# Fitting a Helical Minibinder to a Leucine-Rich Repeat Protein

A surface that mixes exposed aromatic rings with acidic and basic side chains poses a double problem: a binder must cover the nonpolar patches while finding partners for the charges it shields from water. Such a site lies on our target, a leucine-rich repeat domain-containing protein from an unclassified Symploca.

Target sequence: MSQLLAGYAKASFESEKDQYSIGYAIGLGWDVFERGTYLLQVLSNLEILDLRGTQISDVTPLSRLTQLKQLYLLGTQVTDVSPLSKLTQLKNLNLFGTQVKDISPLSKLLQLKNLNLFKTQVKDITPLSRLIQFKQLDLSGTQVTDISPLSRLIQFKQLDLSETQVTDLSPLSELTQLKDLNLSGTQVTDVSPLEHLPSLTIYTSDEDKIEQWRSIGMNVKQESEFRWQLRYTL

Starting minibinder, 73 residues: LEELLRRAREAVREAEAADLAGARRMSEELNRLLTEARREGGSSPPDIMIFVEFSFLFDEMYEILKRKKEEAQ

Folding the sequences together gives this model.
Amino acid sequence: MSQLLAGYAKASFESEKDQYSIGYAIGLGWDVFERGTYLLQVLSNLEILDLRGTQISDVTPLSRLTQLKQLYLLGTQVTDVSPLSKLTQLKNLNLFGTQVKDISPLSKLLQLKNLNLFKTQVKDITPLSRLIQFKQLDLSGTQVTDISPLSRLIQFKQLDLSETQVTDLSPLSELTQLKDLNLSGTQVTDVSPLEHLPSLTIYTSDEDKIEQWRSIGMNVKQESEFRWQLRYTL
Amino acid sequence: LEELLRRAREAVREAEAADLAGARRMSEELNRLLTEARREGGSSPPDIMIFVEFSFLFDEMYEILKRKKEEAQ
């Protein structure tokens, strides 16, 4: 396993194309990886780990990879992220399409900048409230309704709230660096809390709302024009 | 959802064969297809795996565009 992990780690640093191909193949042998504690110790310098689409469910072995800055678990069977609280250098975390519900362990990740929770079971984002380096968050398709925890995250650039039950945008009123906000499939009708945000573009799929919000001076575009600024946030 | 993925793979193949302008148009098409997929798809394991494939296609498109930009110089 150390050669496999060493090969994966090397691909993660040297070739972006090889990273996800190797990560996908490695995921098929995850049981060997979980049993190979020696191999994890040898690879403790890993900064990028891509396990998307693999069958992993237990991330306890990852708690030793304390140099990780980017972790991709999208499409895995992970539910318990408690072991990730040790990964305090994480800047990018992708949990898209996992069964994660409780993100309390993420409150320890003070360097976190980008988080993807698309189609997870998350409802409570209070654990994110002190992650002041946050820049990008995908909450689309979650059960989140209260975004007040985001109100002090002044470095926010992009937020996807599509397909959520959020209605009150007042927590975002002071996020002057917010550039892109996706509101497609929400029940939001009042965007006036955001009218002072100097560079904001709002995205929606609702043509009537595009017209309405433009009429009060907002910059509004079709949802299909929304793009994440960082490559690995998808 | 499967149809959207099939079209997404086609967009990536077309981008590889095109010049920079054509590859950019295919990248826009890929983004539109993902947007539609996110509205159509649910949280079932088969749907999530399709989204995983979309994520790989986006990485591939990024590399295609990077190469095409260098070729245009």
């Amino acid at each position: 396993m150390s050669q496999l992990l060493a090969g994966y780690a090397k691909a993660s640093f040297e070739s972006e194309k090889d990273q996800y191909s190797i990560g996908y193949a490695i995921g098929l042998g995850w049981d060997v990886f979980e049993r190979g504690t020696y191999l994890l110790q040898v690879l403790s310098n890993l900064e990028i780990l891509d396990l998307r689409g693999t069958q992993i469910s237990d991330v306890t072995p990852l708690s030793r990879l304390t140099q990780l800055k980017q972790l991709y678990l999208l499409g895995t069977q992970v539910t318990d992220v408690s072991p990730l609280s040790k990964l305090t250098q994480l800047k990018n975390l992708n949990l898209f399409g996992t069964q994660v519900k409780d993100i309390s362990p993420l409150s320890k990740l003070l360097q976190l900048k980008n988080l993807n929770l698309f189609k997870t079971q998350v409802k409570d984002i209070t654990p994110l409230s002190r992650l002041i380096q946050f820049k990008q968050l995908d909450l689309s398709g979650t059960q989140v309704t209260d975004i007040s925890p985001l109100s002090r995250l002044i470095q926010f650039k992009q937020l996807d709230l599509s397909e959520t039950q959020v209605t009150d945008l007042s927590p975002l009123s002071e996020l002057t660096q917010l550039k892109d906000l996706n509101l497609s499939g929400t029940q939001v009708t009042d965007v006036s809390p955001l009218e002072h945000l100097p560079s904001l573009t709002i995205y929606t799929s609702d043509e009537d709302k595009i017209e309405q919000w433009r009429s009060i001076g907002m910059n509004v575009k079709q949802e299909s024009e929304f793009r994440w600024q960082l490559r690995y946030t998808l | 959802l499967e149809e959207l993925l099939r079209r997404a793979r086609e967009a990536v193949r077309e981008a590889e064969a095109a010049d920079l302008a054509g590859a950019r148009r295919m990248s826009e098409e890929l983004n539109r297809l993902l947007t539609e997929a996110r509205r159509e798809g649910g949280s079932s394991p088969p749907d999530i795996m399709i989204f995983v494939e979309f994520s790989f296609l986006f990485d591939e498109m990024y590399e295609i565009l990077k190469r095409k930009k260098e070729e245009a110089q």

The binder meets the target through helices 2 and 3 and the loop between them. Each candidate is made from, and compared with, the best design so far, called the template. All structures and effects here come from computational prediction, not from measurement.

## E to R at position 63

Binder E63, on helix 3, forms a salt bridge with target R231. In the prediction, the change to R seems to hurt badly.

The candidate has no reliable bound arrangement. A likely reason is that reversing the charge turns attraction to R231 into repulsion. The starting design remains the template.

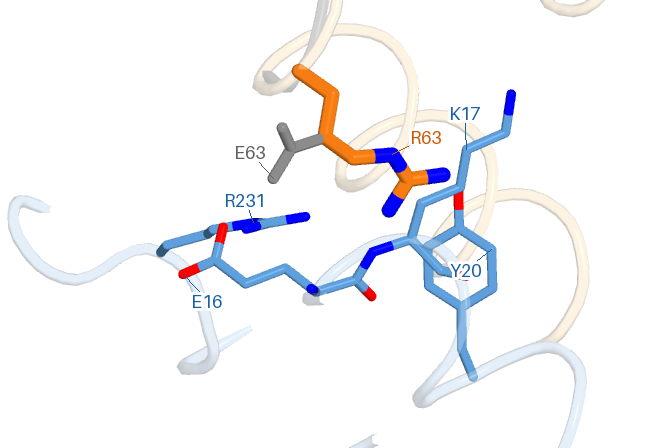
E to R at position 63, overlaid on the template's pose, with the old side chain gray, the new one orange, and target E16, K17, Y20 and R231 blue. Only one of the repeated predictions is pictured each time, with dashes for its possible hydrogen bonds; the text counts only contacts that most of the models share.

## E to K at position 28, R to M at 38, S to A at 55

On helix 2, binder E28 grazes target R227, while R38 rests on target F118 and pairs with D138 and D160. On helix 3, S55 hydrogen-bonds to target R52 and touches L234. Incorporating K, M and A is predicted to reduce affinity sharply.

The binder cannot be placed with confidence. Methionine cannot form salt bridges and alanine has no hydroxyl, but the cost cannot be assigned to any one mutation. None is kept.

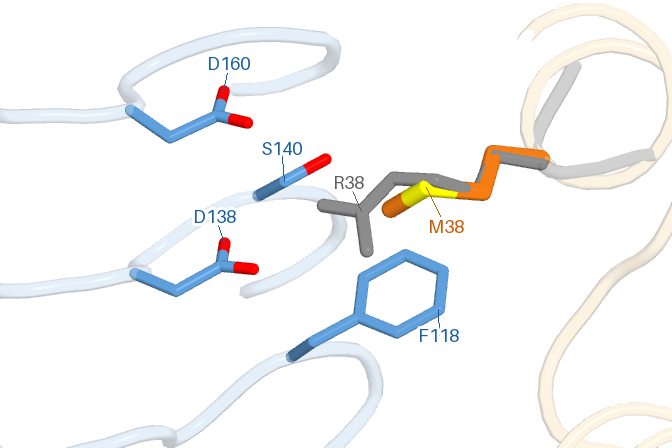
R to M at position 38, overlaid on the template's pose beside target F118, D138, S140 and D160.

## L to W at position 34, S to P at 43, P to E at 46

Binder L34, on helix 2, lies against target L234. Loop residue S43 brushes target K119, and P46 on helix 3 has no steady partner. Together, the mutations render the modelled binder far less sticky toward the target.

No dependable complex emerges, and the template stands. Tryptophan may crowd the interface, or the proline changes may reshape the turn into helix 3.

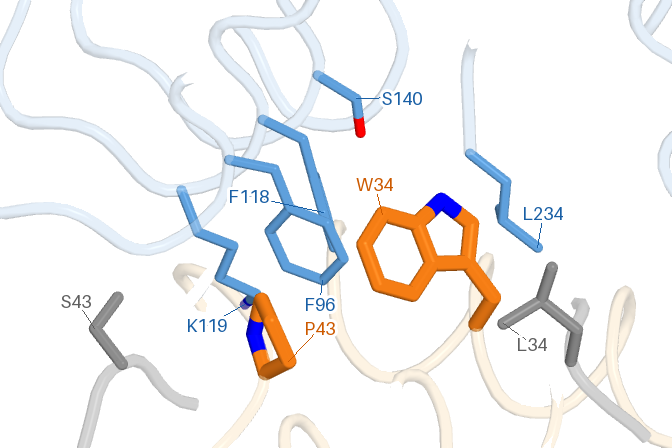
L to W at position 34 and S to P at 43, overlaid on the template's pose near target F96, F118, K119 and L234.

## F to L at position 51

Binder F51, on helix 3, sits against target F96 and F118. Owing to the mutation to L, the predicted complex strengthens.

Leucine touches the same rings. Elsewhere, binder G42 gains a backbone hydrogen bond to target K119, I48 reaches target F96, and D59 meets target Y232. The smaller side chain may let its neighbors settle closer. This candidate becomes the template.

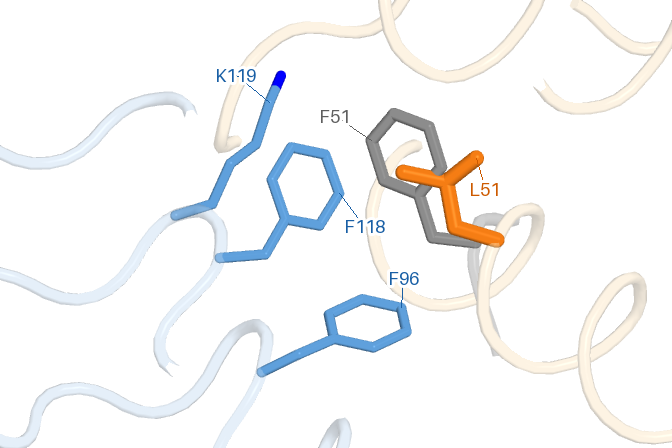
F to L at position 51, with target F96, F118 and K119.

## R to T at position 39

Binder R39, on helix 2, forms a salt bridge with target E223. Following the mutation to T, the binder is expected to bind much more weakly.

Its placement becomes uncertain, plausibly because short, neutral threonine cannot replace the ion pair. R39 stays.

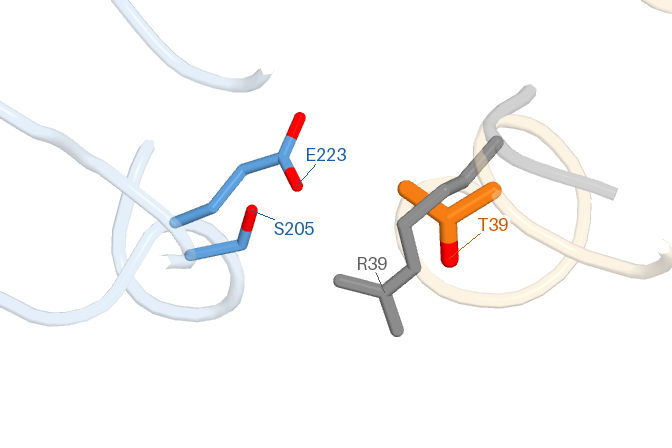
R to T at position 39, overlaid on the template's pose beside target S205 and E223.

## T to V at position 35

Binder T35, on helix 2, contacts target E223 and S224. The change to V seems to help the computed interface.

Valine keeps those contacts and adds target W228. It replaces threonine's hydroxyl with a methyl group at almost the same size, which probably suits the nearby indole ring. V35 joins L51 in the template.

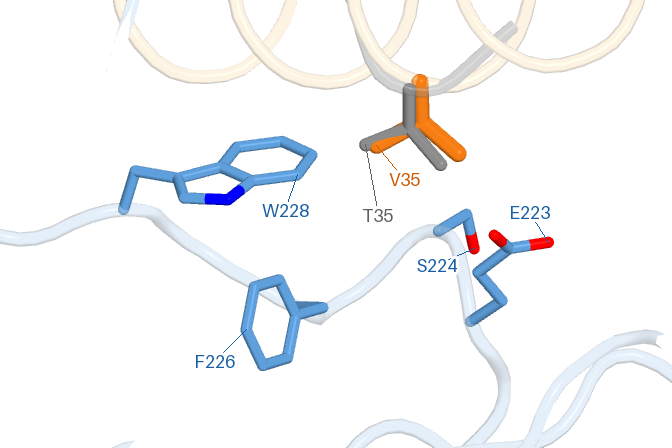
T to V at position 35, with target E223, S224, F226 and W228.

## S to D at position 43

Binder S43, in the loop, only skims target K119. Incorporating D is predicted to leave affinity about the same.

Aspartate forms a salt bridge with K119, while binder S55 loses contact with target L234. These changes may offset each other, or the ion pair may gain little over interactions with water. S43 is retained.

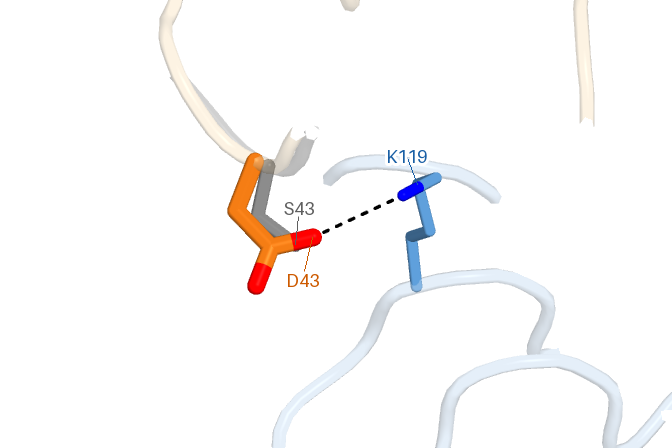
S to D at position 43, with target K119.

## N to S at position 31

Binder N31, on helix 2, hydrogen-bonds to the backbone of target F226 and leans on R227. The mutation to S renders the binder less sticky in the prediction.

Serine still touches R227 but loses the backbone bond, probably because it is too short. Binder S27 also loses its hydrogen bond to R227. The template keeps N31.

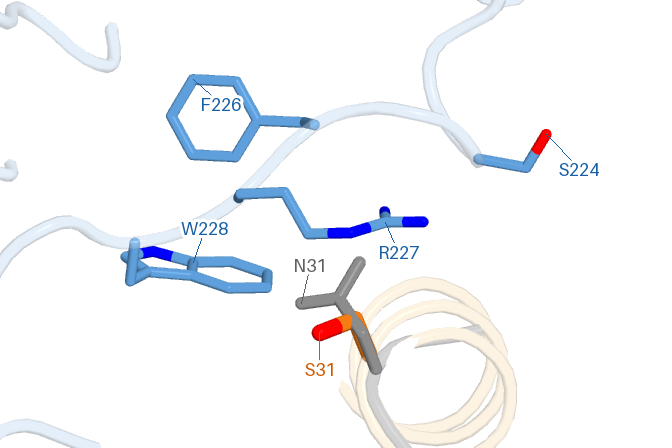
N to S at position 31, with target S224, F226, R227 and W228.

## E to R at position 28

Binder E28 makes only glancing contact with target R227. Owing to the mutation to R, the modelled complex weakens greatly.

The new arginine finds no steady partner, and the hydrogen bond from binder S27 to R227 disappears. Charges act at a distance, so glutamate may attract R227 where arginine repels it. E28 stays.

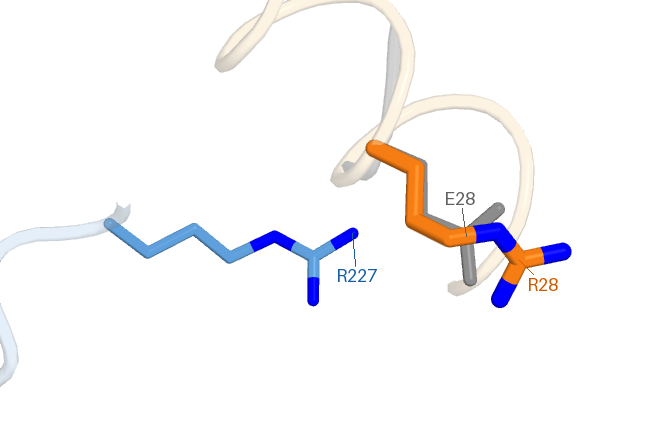
E to R at position 28, with target R227.

## R to V at position 38, I to Y at 48, D to T at 59

Binder R38 pairs with target D138 and D160 and lies against F118 and W228. On helix 3, I48 touches target F96, G97 and K119, while D59 pairs with target R52 but sits near the like-charged target D50. Following these mutations, the binder is predicted to bind far more weakly.

No trustworthy pose results. Lost salt bridges on both helices are a plausible cause, though tyrosine's bulk may contribute. The template is unchanged.

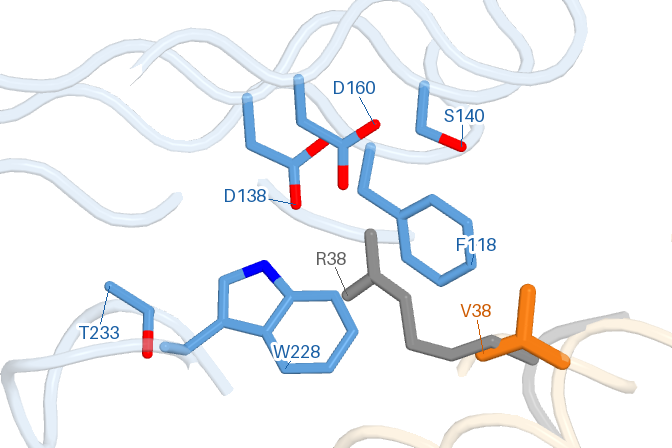
R to V at position 38, overlaid on the template's pose near target F118, D138, D160 and W228.

## E to L at position 28

Here binder E28, at the fringe of target R227, gives way to a nonpolar residue. The change seems to hurt predicted binding.

Leucine does pack against R227, so added contact is not enough. Together with the larger loss for arginine, this suggests that negative charge is what matters here. E28 remains.

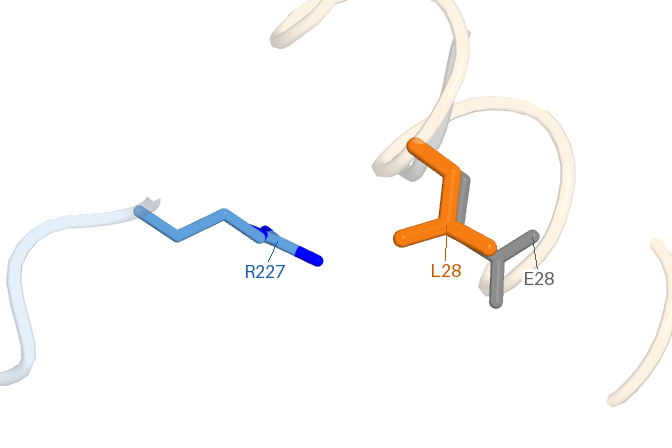
E to L at position 28, with target R227.

## E to Y at position 28, L to F at 34, R to Y at 38

Along helix 2, E28 grazes target R227, L34 touches target W228 and L234, and R38 engages target F118, W228, D138 and D160. Incorporating the aromatic residues is expected to reduce affinity severely.

The prediction gives no convincing complex, and the candidate is dropped. Every candidate lacking R38 has fared this way, which suggests its salt bridges matter, although each carries other mutations too.

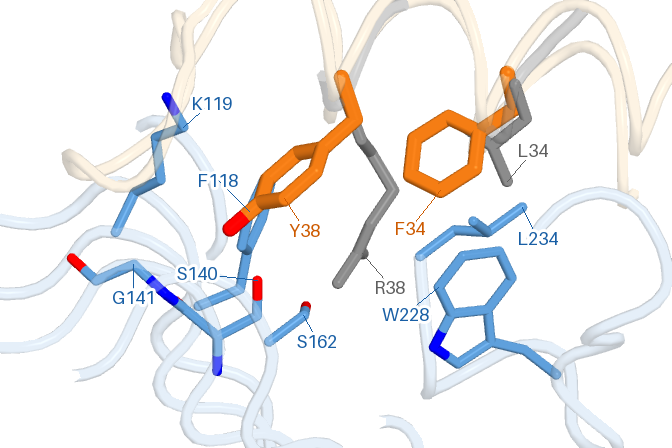
R to Y at position 38 and L to F at 34, overlaid on the template's pose near target F118, K119, W228 and L234.

## L to Y at position 34, P to R at 45, F to S at 58

Binder L34 contacts target W228 and L234. On helix 3, P45 has no steady partner and F58 touches target L234. The combined mutations render the modelled binder stickier toward the target.

Y34 rests on W228, while R45 hydrogen-bonds to the backbone of target G75 and lies against Q77. S58 makes no lasting contact, and binder positions 34 and 55 also release L234. The arginine's reach or the tyrosine's aromatic packing may outweigh those losses, but their contributions cannot be separated. All three mutations enter the template.

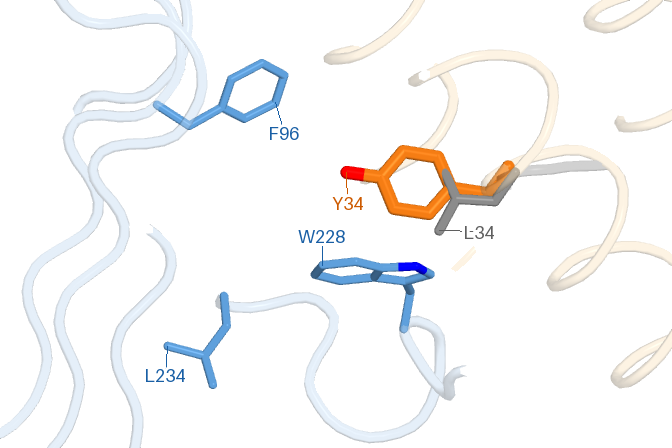
L to Y at position 34, with target F96, W228 and L234.

## L to M at position 51

Binder L51 nestles against target F96 and F118. With the mutation to M, the predicted complex stays about as strong as before.

Methionine touches the same rings, suggesting that either nonaromatic, hydrophobic side chain fits this patch. The template keeps L51.

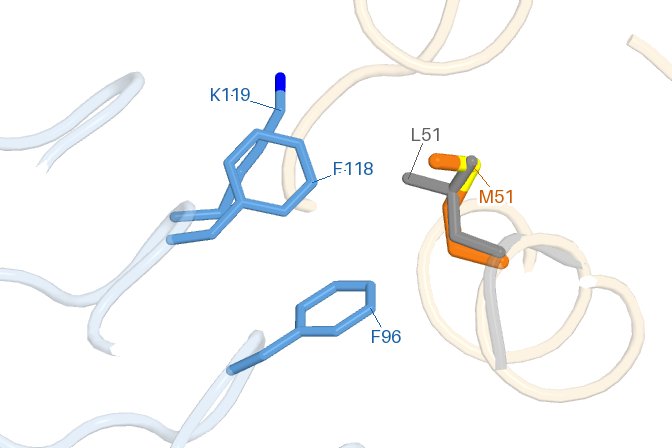
L to M at position 51, with target F96, F118 and K119.

## R to W at position 39, I to F at 48, F to Y at 56

Binder R39 now pairs with target E163 and E223. I48 touches target F96, G97 and K119, and F56, also on helix 3, lies against target R52. Following these mutations, the binder is expected to bind more weakly.

F48 and Y56 keep their predecessors' partners, while W39 spreads over target F118, K119, S140, G141 and E163. Binder Y34 gains target L234, and R38 gains hydrogen bonds to target K119 and S140. However, binder Y34, V35 and R38 all lose target W228. That loss and the missing salt bridges at position 39 may outweigh the gains. None of the mutations is kept.

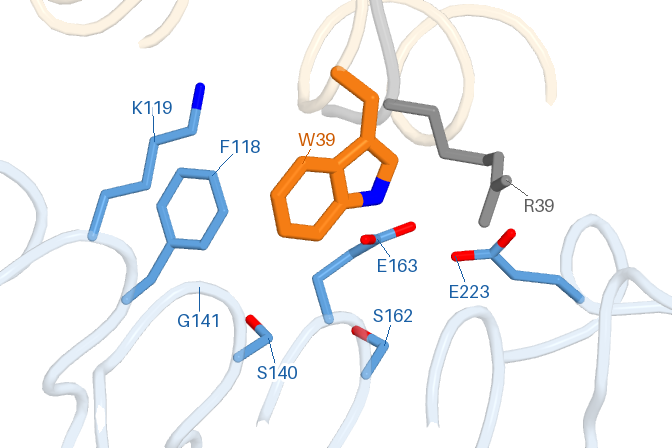
R to W at position 39, with target F118, K119, S140, E163 and E223.

## E to A at position 60

Binder E60, on helix 3, has no steady contact with the target. The change to A seems to do essentially nothing to predicted binding.

Alanine likewise finds no partner, so this position probably contributes little to the interface. E60 is retained.

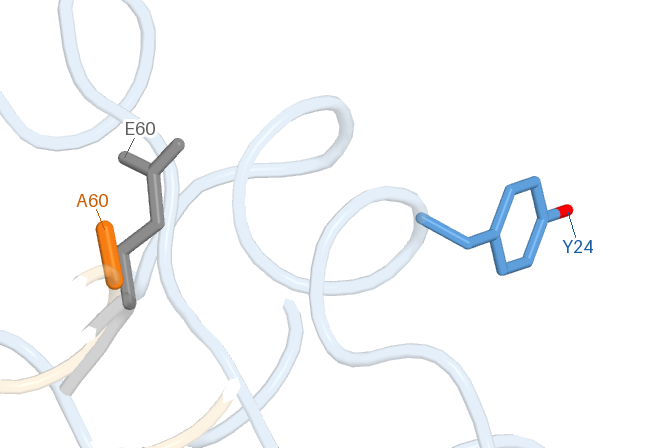
E to A at position 60, with target Y24.

## What this target wants from a binder

The best design carries L to Y at position 34, T to V at 35, P to R at 45, F to L at 51 and F to S at 58. It is predicted to bind far better than the start, with a confidently modelled interface.

Final sequence: LEELLRRAREAVREAEAADLAGARRMSEELNRLYVEARREGGSSRPDIMILVEFSFLSDEMYEILKRKKEEAQ

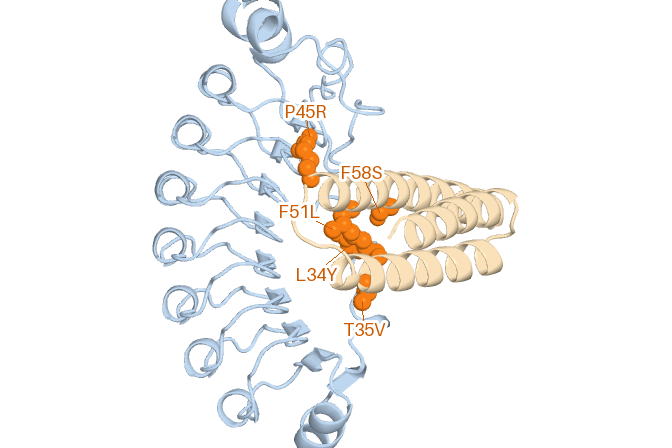
The whole final complex, with the target pale blue, the binder pale orange and side chains that differ from the start as orange spheres.

The predictions favor closely fitted nonpolar side chains over the target's rings. Binder I48 meets target F96, and position 51 covers target F96 and F118, preferably with L or M rather than F. Beside target W228, V is preferred to T at position 35. Binder Y34, R45 and S58 are supported only as a set.

Around this packing, the predictions favor complementary charges: binder R38 for target D138 and D160, R39 for target E163 and E223, D59 for target R52, and E28 near target R227. The evidence is direct at positions 28 and 39, but comes from combined mutations at 38 and 59. Binder N31 supplies the reach to hydrogen-bond with the target backbone, while binder V52, S55 and F56 surround target R52.

The predictions argue against reversing the charge at binder positions 28 or 63, shortening N31, or giving up the arginines at 38 and 39. A new contact is no guarantee of better predicted binding, and must be weighed against the charge pairing and packing it displaces.